Editing an antibody Fv against a bacterial DUF4911 domain-containing protein

The target was a bacterial DUF4911 domain-containing protein: MQLFHFIIRVPKEHSSFIYFQMEACEGLGFYSTLEFIPGQSFRDIDIKGPIEFKEETLDLLNGLKKSTKLEFLKDEVIIDS

The starting Fv, with heavy chain (HC) and light chain (LC) each numbered sequentially, was: VH: QVQLVQSGAEVKKPGSSVKVSCKASGGTFSDSLVSWVRQAPGQGLEWMGWIFPTLGLTNYAQKFQGRVIITADESSNTAYMELNSLKSEDTAVYYCAKWILEETYIGGVGHFRITTIWGQGTMVTVSS VL: DIVLTQTPLSLPVSLGDQASISCRSSQSFLQSKGSSSVHWYLQKPGQSPKLLIYKGSNRISGVPDRFSGSGSGTDFTLKISRVEAEDLGVYFCSQYVLFLRITFGAGTKLELK

Co-folded model of the target and the binder:
């Protein structure tokens, strides 16, 4: 099974807004915050989902760039083994 | 225990504006969405829009775009909804609702869900 | 836009009856942006709406197990196995879409015969 895999970086104050958006769009994929140091000004968010939802997830995330400083750190396809 | 307390009922004339307040008591609006939903007498719920106060971001329902302004003042824990150019069909109870990401655990794994807390509602009557 | 169609609009019951409320979404996951399941609210007379069921079948804390939600795609159902007096009121389904746009069904009034 192929999964899209994004890692995005946002300011820490914006992470919950990303979570609201991902949670509301049930079925696109799973998201989690990667480990961070206390006081760190940013959060890295790991987003994975079925490859057939990659384009819709990109549409969401690219749309959110207009509202937040969202940077892609990783954009890959992985194999769920 | 968080409560949302809204301003009192208002009677308005057509063409005027109303600004309803919604104050969080026992908590804040941090990391939450504040949504405004109205209900005309005997009718269903109608979403008007929301604000994410941390970022000052808003999203308005198309029907109200251009007439509604939703704002928040984090220092006073108060959100506001202003509806302009009032008409008789704007007579309704106006609710604020706080939408919260709650972390829950299922089988030892953390998950988020969106939960809600609603204000008591504010009756706005528009009549000549 | 998403339209949620609830049926019936009025559901007269006797206490102890089973009740079933339908919510149909105008769009499915396959026809548009990623879909969320529906959420169910109860508005008791004179009160604000309260969330009962999140994401189709997940009861909110304190909601009795006589309430159950089911469905997928565009068709969703809320069932009450044995109606009690405190269950009376108006039930709304709701759905979220991309950028967290929100819609409500027109409501189903659960009332005594």
């Amino acid at each position: 099974m192929q999964l899209f895999h994004f890692i995005i970086r946002v300011p820490k104050e914006h992470s919950s807004f990303i979570y609201f958006q991902m949670e509301a769009c049930e079925g696109l994929g799973f998201y989690s915050t990667l480990e961070f140091i206390p006081g760190q000004s940013f959060r890295d968010i790991d987003i994975k989902g079925p490859i057939e939802f990659k384009e819709e997830t990109l549409d969401l995330l690219n749309g959110l760039k207009k509202s937040t400083k969202l940077e892609f750190l990783k954009d890959e396809v992985i194999i769920d083994s | 225990q968080v409560q949302l307390v809204q301003s009192g009922a208002e009677v308005k004339k057509p063409g005027s504006s109303v600004k309803v307040s919604c104050k969080a008591s026992g908590g804040t609006f941090s990391d939450s969405l504040v949504s405004w939903v109205r209900q005309a007498p005997g009718q269903g719920l109608e979403w008007m829009g929301w604000i994410f106060p941390t970022l000052g971001l808003t999203n308005y329902a198309q029907k109200f775009q251009g007439r509604v302004i939703i704002t928040a003042d984090e220092s006073s824990n108060t959100a506001y909804m202003e509806l302009n150019s009032l008409k008789s069909e704007d007579t309704a109870v106006y609710y604020c609702a706080k939408w919260i990401l709650e972390e829950t655990y299922i089988g030892g794994v953390g998950h988020f869900r969106i939960t809600t807390i609603w204000g008591q509602g504010t009756m706005v009557t528009v009549s000549s | 836009d998403i339209v949620l169609t609830q049926t019936p609009l009025s559901l007269p019951v006797s206490l102890g009856d089973q009740a079933s409320i339908s919510c149909r979404s105008s769009q499915s996951f396959l026809q548009s942006k990623g879909s969320s399941s529906v959420h169910w609210y109860l508005q008791k007379p004179g009160q604000s709406p309260k969330l009962l069921i999140y994401k189709g079948s997940n009861r909110i804390s304190g909601v009795p197990d006589r309430f159950s939600g089911s469905g997928s795609g565009t068709d969703f159902t809320l069932k009450i196995s044995r109606v009690e007096a405190e269950d009376l009121g108006v039930y709304f389904c709701s759905q979220y879409v991309l950028f967290l746009r929100i819609t409500f069904g027109a409501g189903t009034k659960l009332e005594l015969k």

Every structure and binding outcome here was computed, and none was measured in an experiment.

Mutant 1. With the starting design as the reference, the edits were HC L to W at position 33, and LC G to N at 34, S to N at 35 and S to K at 36. HC L33 had rested on target F20, while the LC residues at most grazed target E26. Carrying these edits, the binder was predicted to bind worse. HC W33 still met F20, and the contacts left the decline unexplained.

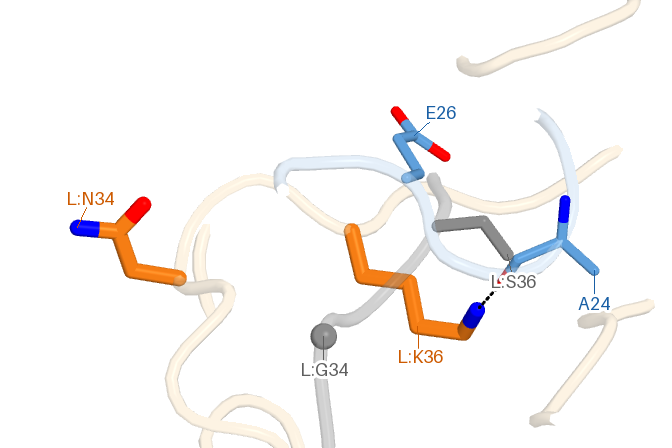
LC G to N at 34 and S to K at 36, with old side chains gray, new ones orange, and target A24 and E26 blue. Dashes in these pictures mark polar contacts in a single prediction; the text goes by what most predictions agree on, which may be fewer bonds.

Mutant 2. HC took L to R at position 33, F to M at 52, I to T at 100 and I to V at 114, all around target F20. These edits disfavored predicted binding. The binder shifted pose and none of the four touched F20, suggesting that its hydrophobic surroundings had helped position the Fv.

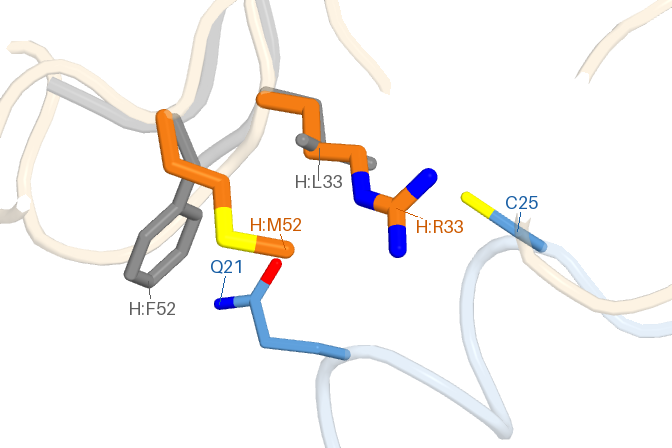
HC F to M at 52 and L to R at 33, with target Q21 and C25.

Mutant 3. HC D to A at position 31 came with LC L to G at 100. The aspartate had hydrogen-bonded to target S16, and the leucine had covered target F20 and A24. Our calculations indicated less favorable complex formation. Alanine bonded to S16 through its backbone, but glycine lost both packing contacts, probably leaving a gap.

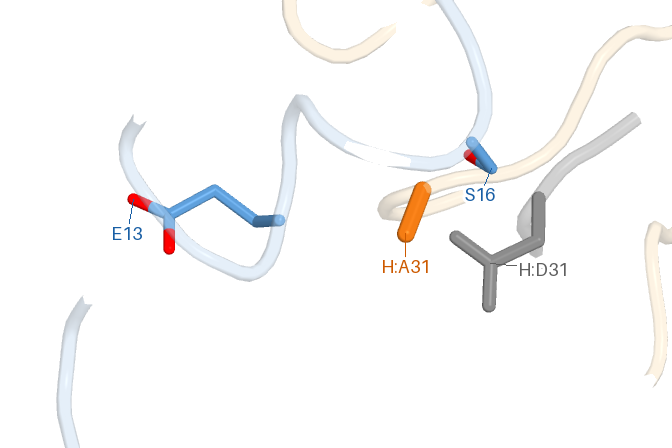
HC D to A at 31, with target E13 and S16.

Mutant 4. The edits were HC S to L at position 32, which had grazed target F20, and LC S to I at 37, whose backbone had hydrogen-bonded to target E26. The predicted call was weaker binding. LC I37 merely leaned on E26, so the lost bond may have mattered.

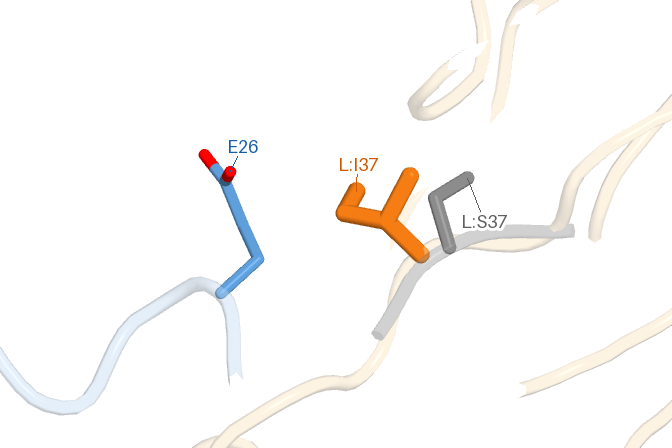
LC S to I at 37, with target E26.

Mutant 5. HC took L to K at position 57 and H to R at 111; LC took S to H at 35 and Y to I at 96. HC L57 had contacted target F17 and S67, and LC Y96 target A24. Modelled in complex, this mutant seemed no different, and the reference stayed. HC K57 kept S67 and LC I96 kept A24, perhaps preserving enough packing.

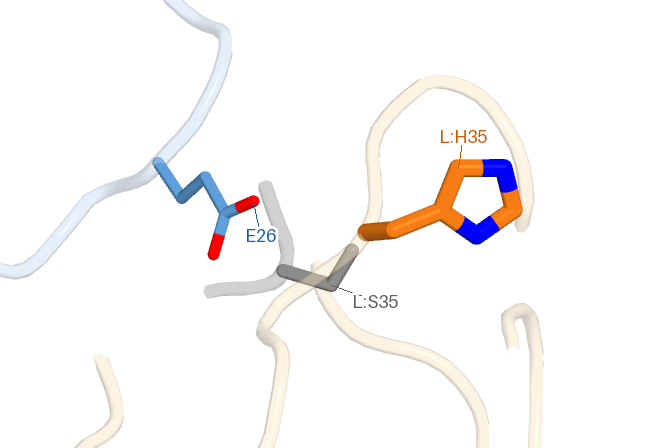
LC S to H at 35, with target E26.

Mutant 6. HC took S to R at position 30, clear of the target, and L to Q at 57, against target F17 and S67. With this pair, the binder was predicted to bind better and became the reference. HC Q57 kept both contacts and added a hydrogen bond to S67, a plausible cause, although the noncontacting R30 was never tested separately.

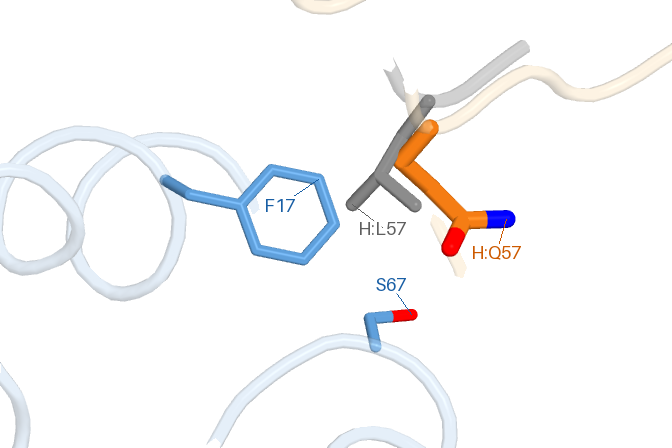
HC L to Q at 57, with target F17 and S67.

Mutant 7. LC took S to P at position 35, Y to K at 54, Y to N at 96 and L to V at 100. LC Y54 had hydrogen-bonded to target E23, while LC Y96 and L100 shared target A24. The set disfavored modelled binding. LC K54 made no lasting contact and HC D31 lost target S16; either loss could have contributed.

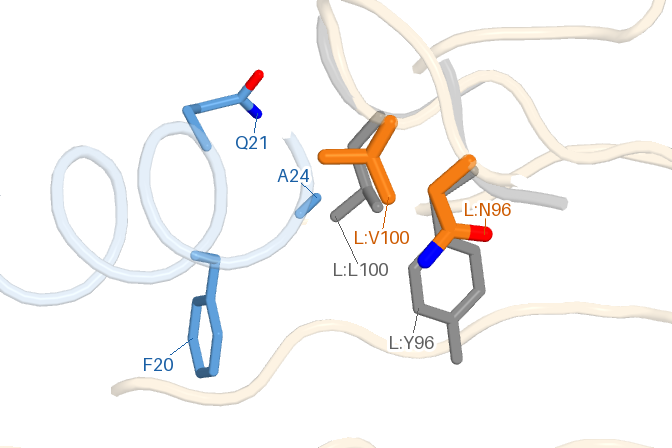
LC L to V at 100 and Y to N at 96, with target F20, Q21 and A24.

Mutant 8. HC F to R at position 112 joined LC S to F at 35. The old phenylalanine had lain against target Y19 and Y31, and the serine had brushed target E26. Our calculations indicated a neutral effect, so neither edit was kept. HC R112 retained Y31 and LC F35 only grazed target G27, apparently adding little.

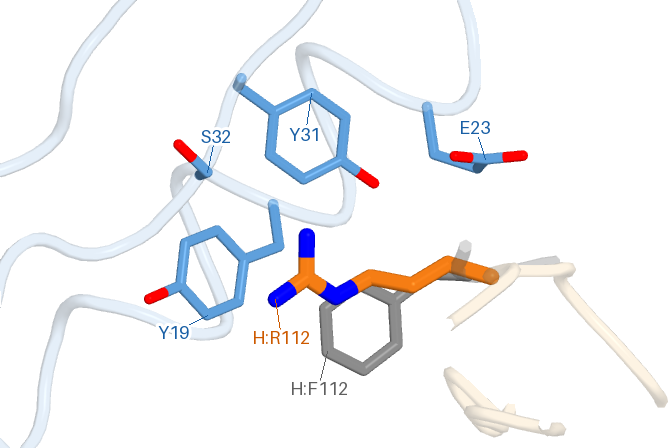
HC F to R at 112, with target Y19 and Y31.

Mutant 9. HC took D to Q at position 31, which had bonded to target S16, and L to D at 101, which had covered target S16, Y19 and F20. The prediction was weakened binding. HC Q31 gained a bond to the backbone of target K12, but HC D101 kept only F20. A carboxylate probably suited that aromatic patch poorly.

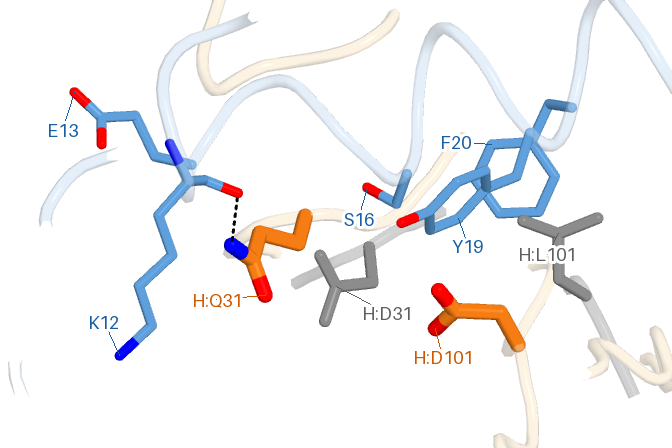
HC D to Q at 31 and L to D at 101, with target K12, S16, Y19 and F20.

Mutant 10. HC L to I at position 55 accompanied LC F to L at 29, S to H at 35 and F to Y at 99. HC L55 had touched target H14 and F17, and LC F99 target L60, G63 and L64. The modelled mutant seemed to bind like the reference and was set aside. HC I55 added target E13 while LC Y99 kept only L60, so gains and losses may have balanced.

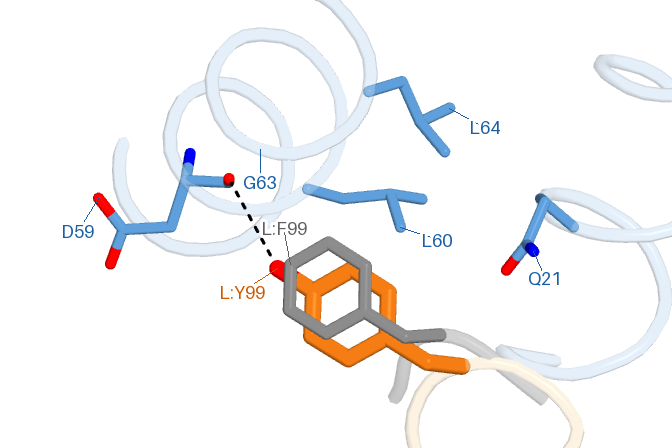
LC F to Y at 99, with target L60, G63 and L64.

Mutant 11. HC took T to V at position 54, against target E13, and W to Y at 99, grazing target F20. LC took S to F at 35, grazing target E26, and V to S at 97, out of contact. So edited, the binder was predicted to bind better and became the reference. LC F35 now packed against target G27 and F53. That aromatic contact, absent in mutant 8, may have helped and may have needed the accompanying edits.

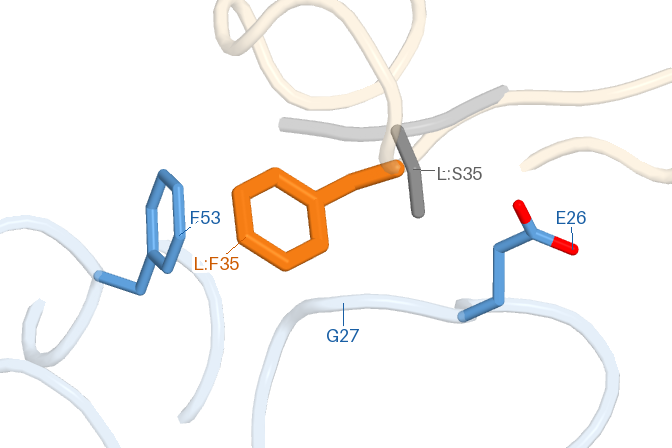
LC S to F at 35, with target E26, G27 and F53.

Mutant 12. HC returned to its starting sequence through R to S at position 30, V to T at 54, Q to L at 57 and Y to W at 99. HC V54 had rested on target E13, and HC Q57 had bonded to target S67. The reversal strongly disfavored predicted binding. The bond vanished and the E13 contact loosened, both plausible contributors.

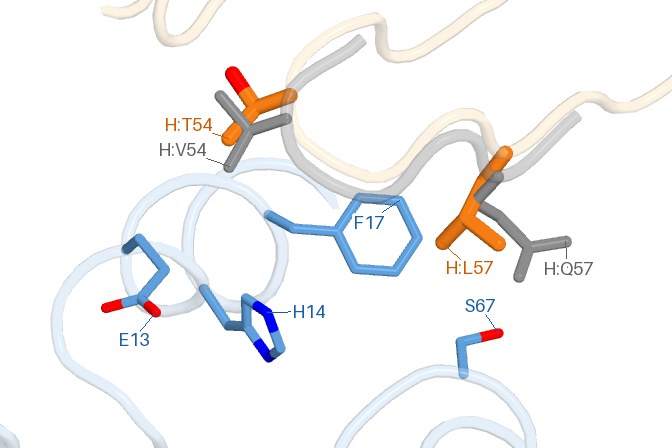
HC Q to L at 57 and V to T at 54, with target E13, F17 and S67.

Mutant 13. HC D to T at position 31 and LC S to Y at 37 replaced hydrogen-bond partners of target S16 and E26, respectively. Our calculations indicated little change, and the reference stood. LC Y37 only brushed E26, but LC K55 gained a salt bridge to it and the HC T31 backbone bonded to S16, possibly compensating.

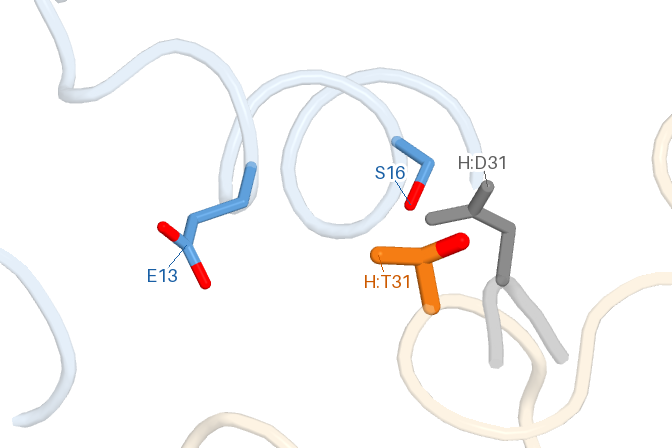
HC D to T at 31, with target E13 and S16.

Mutant 14. HC took Q to S at position 57, against target F17 and S67, and F to R at 112, against target Y19 and Y31. The computed call was improved binding, making this the reference. HC S57 preserved the S67 hydrogen bond, while HC R112 packed against Y31 and bonded to its backbone. That bond, missing in mutant 8, may have helped, though neither edit was isolated.

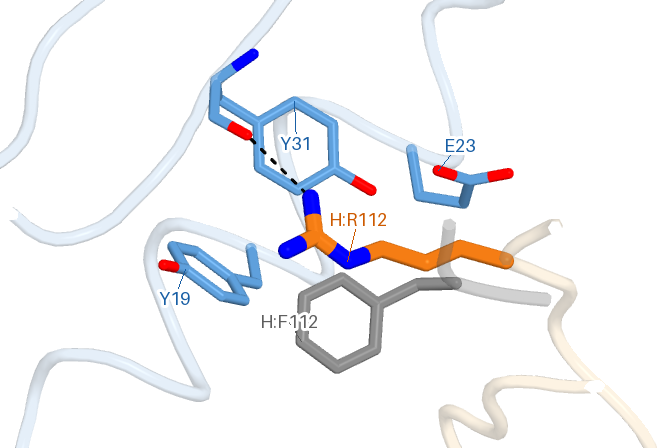
HC F to R at 112, with target Y19, E23 and Y31.

Mutant 15. LC took S to P at position 36, grazing target E26, and L to F at 100, covering target F20 and A24. In the model, this mutant seemed no stronger or weaker, and it was not kept. LC F100 held both contacts and added a bond from its backbone to target Q21, suggesting room for a larger hydrophobic residue.

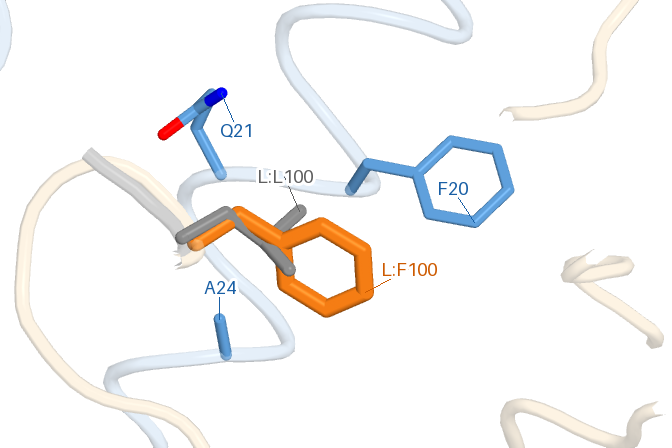
LC L to F at 100, with target F20, Q21 and A24.

Mutant 16. HC Y to L at position 99, I to V at 100 and L to W at 101 joined LC F to Y at 99. HC L101 had contacted target Y19, F20 and E23, and LC F99 target L60, G63 and L64. Carrying these, the binder was predicted to bind far worse. HC W101 kept its partners, but LC Y99 lost G63 and the HC D31 side chain lost target S16. Tryptophan may have crowded the site, though the contacts hardly explained so large a drop.

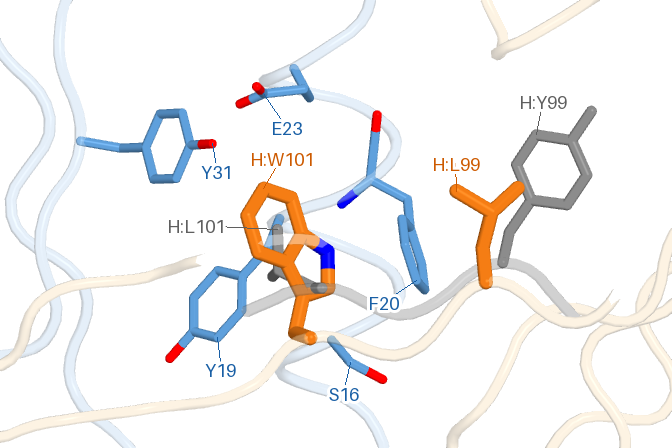
HC L to W at 101 and Y to L at 99, with target S16, Y19, F20 and E23.

Mutant 17. HC F to H at position 52, L to F at 55 and L to I at 101 joined LC F to E at 99. The HC residues had lined the target helix around F17 and F20, and LC F99 had covered target L60 and L64. These edits heavily disfavored predicted binding. No reliable pose emerged, so blaming a charge beside those leucines remained a guess.

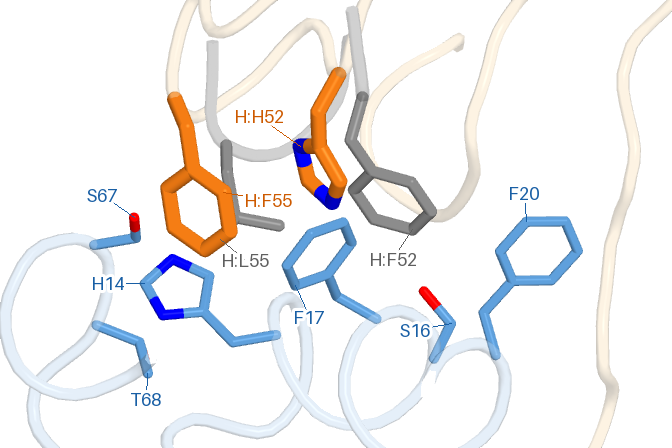
HC L to F at 55 and F to H at 52, with target H14, F17 and F20.

The best design was mutant 14, which included the edits from mutants 6 and 11 except the superseded HC Q57, and was predicted to bind far better than the start: VH: QVQLVQSGAEVKKPGSSVKVSCKASGGTFRDSLVSWVRQAPGQGLEWMGWIFPVLGSTNYAQKFQGRVIITADESSNTAYMELNSLKSEDTAVYYCAKYILEETYIGGVGHRRITTIWGQGTMVTVSS VL: DIVLTQTPLSLPVSLGDQASISCRSSQSFLQSKGFSSVHWYLQKPGQSPKLLIYKGSNRISGVPDRFSGSGSGTDFTLKISRVEAEDLGVYFCSQYSLFLRITFGAGTKLELK

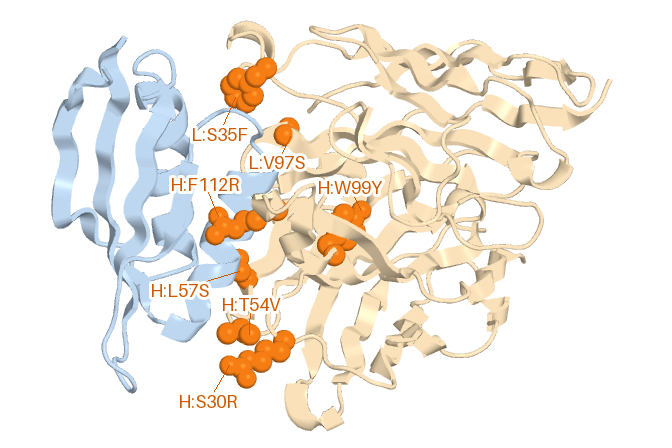
The final complex, with the target pale blue, the binder pale orange and side chains differing from the start as orange spheres.

So what did this target want? The predictions favored hydrophobic cover for the helix bearing target F17, Y19, F20 and A24, supplied by HC L33, W50, F52, L55, L101 and I114, and LC Y96 and L100. LC L98 and F99 covered a second nonpolar patch around target L60 and L64.

Around that core, they favored polar partners: hydrogen bonds from HC 31 to target S16, from serine or glutamine at HC 57 to target S67, and from HC R112 to the backbone of target Y31, plus a salt bridge from LC K55 to target E23. Added packing came from HC V54 on target E13 and LC F35 on target F53.

They disfavored combinations that put charge at HC 33, HC 101 or LC 99, replaced HC F52, enlarged HC 101 to tryptophan, or shrank LC 100. Because edits always came in groups, each of these preferences remained an inference.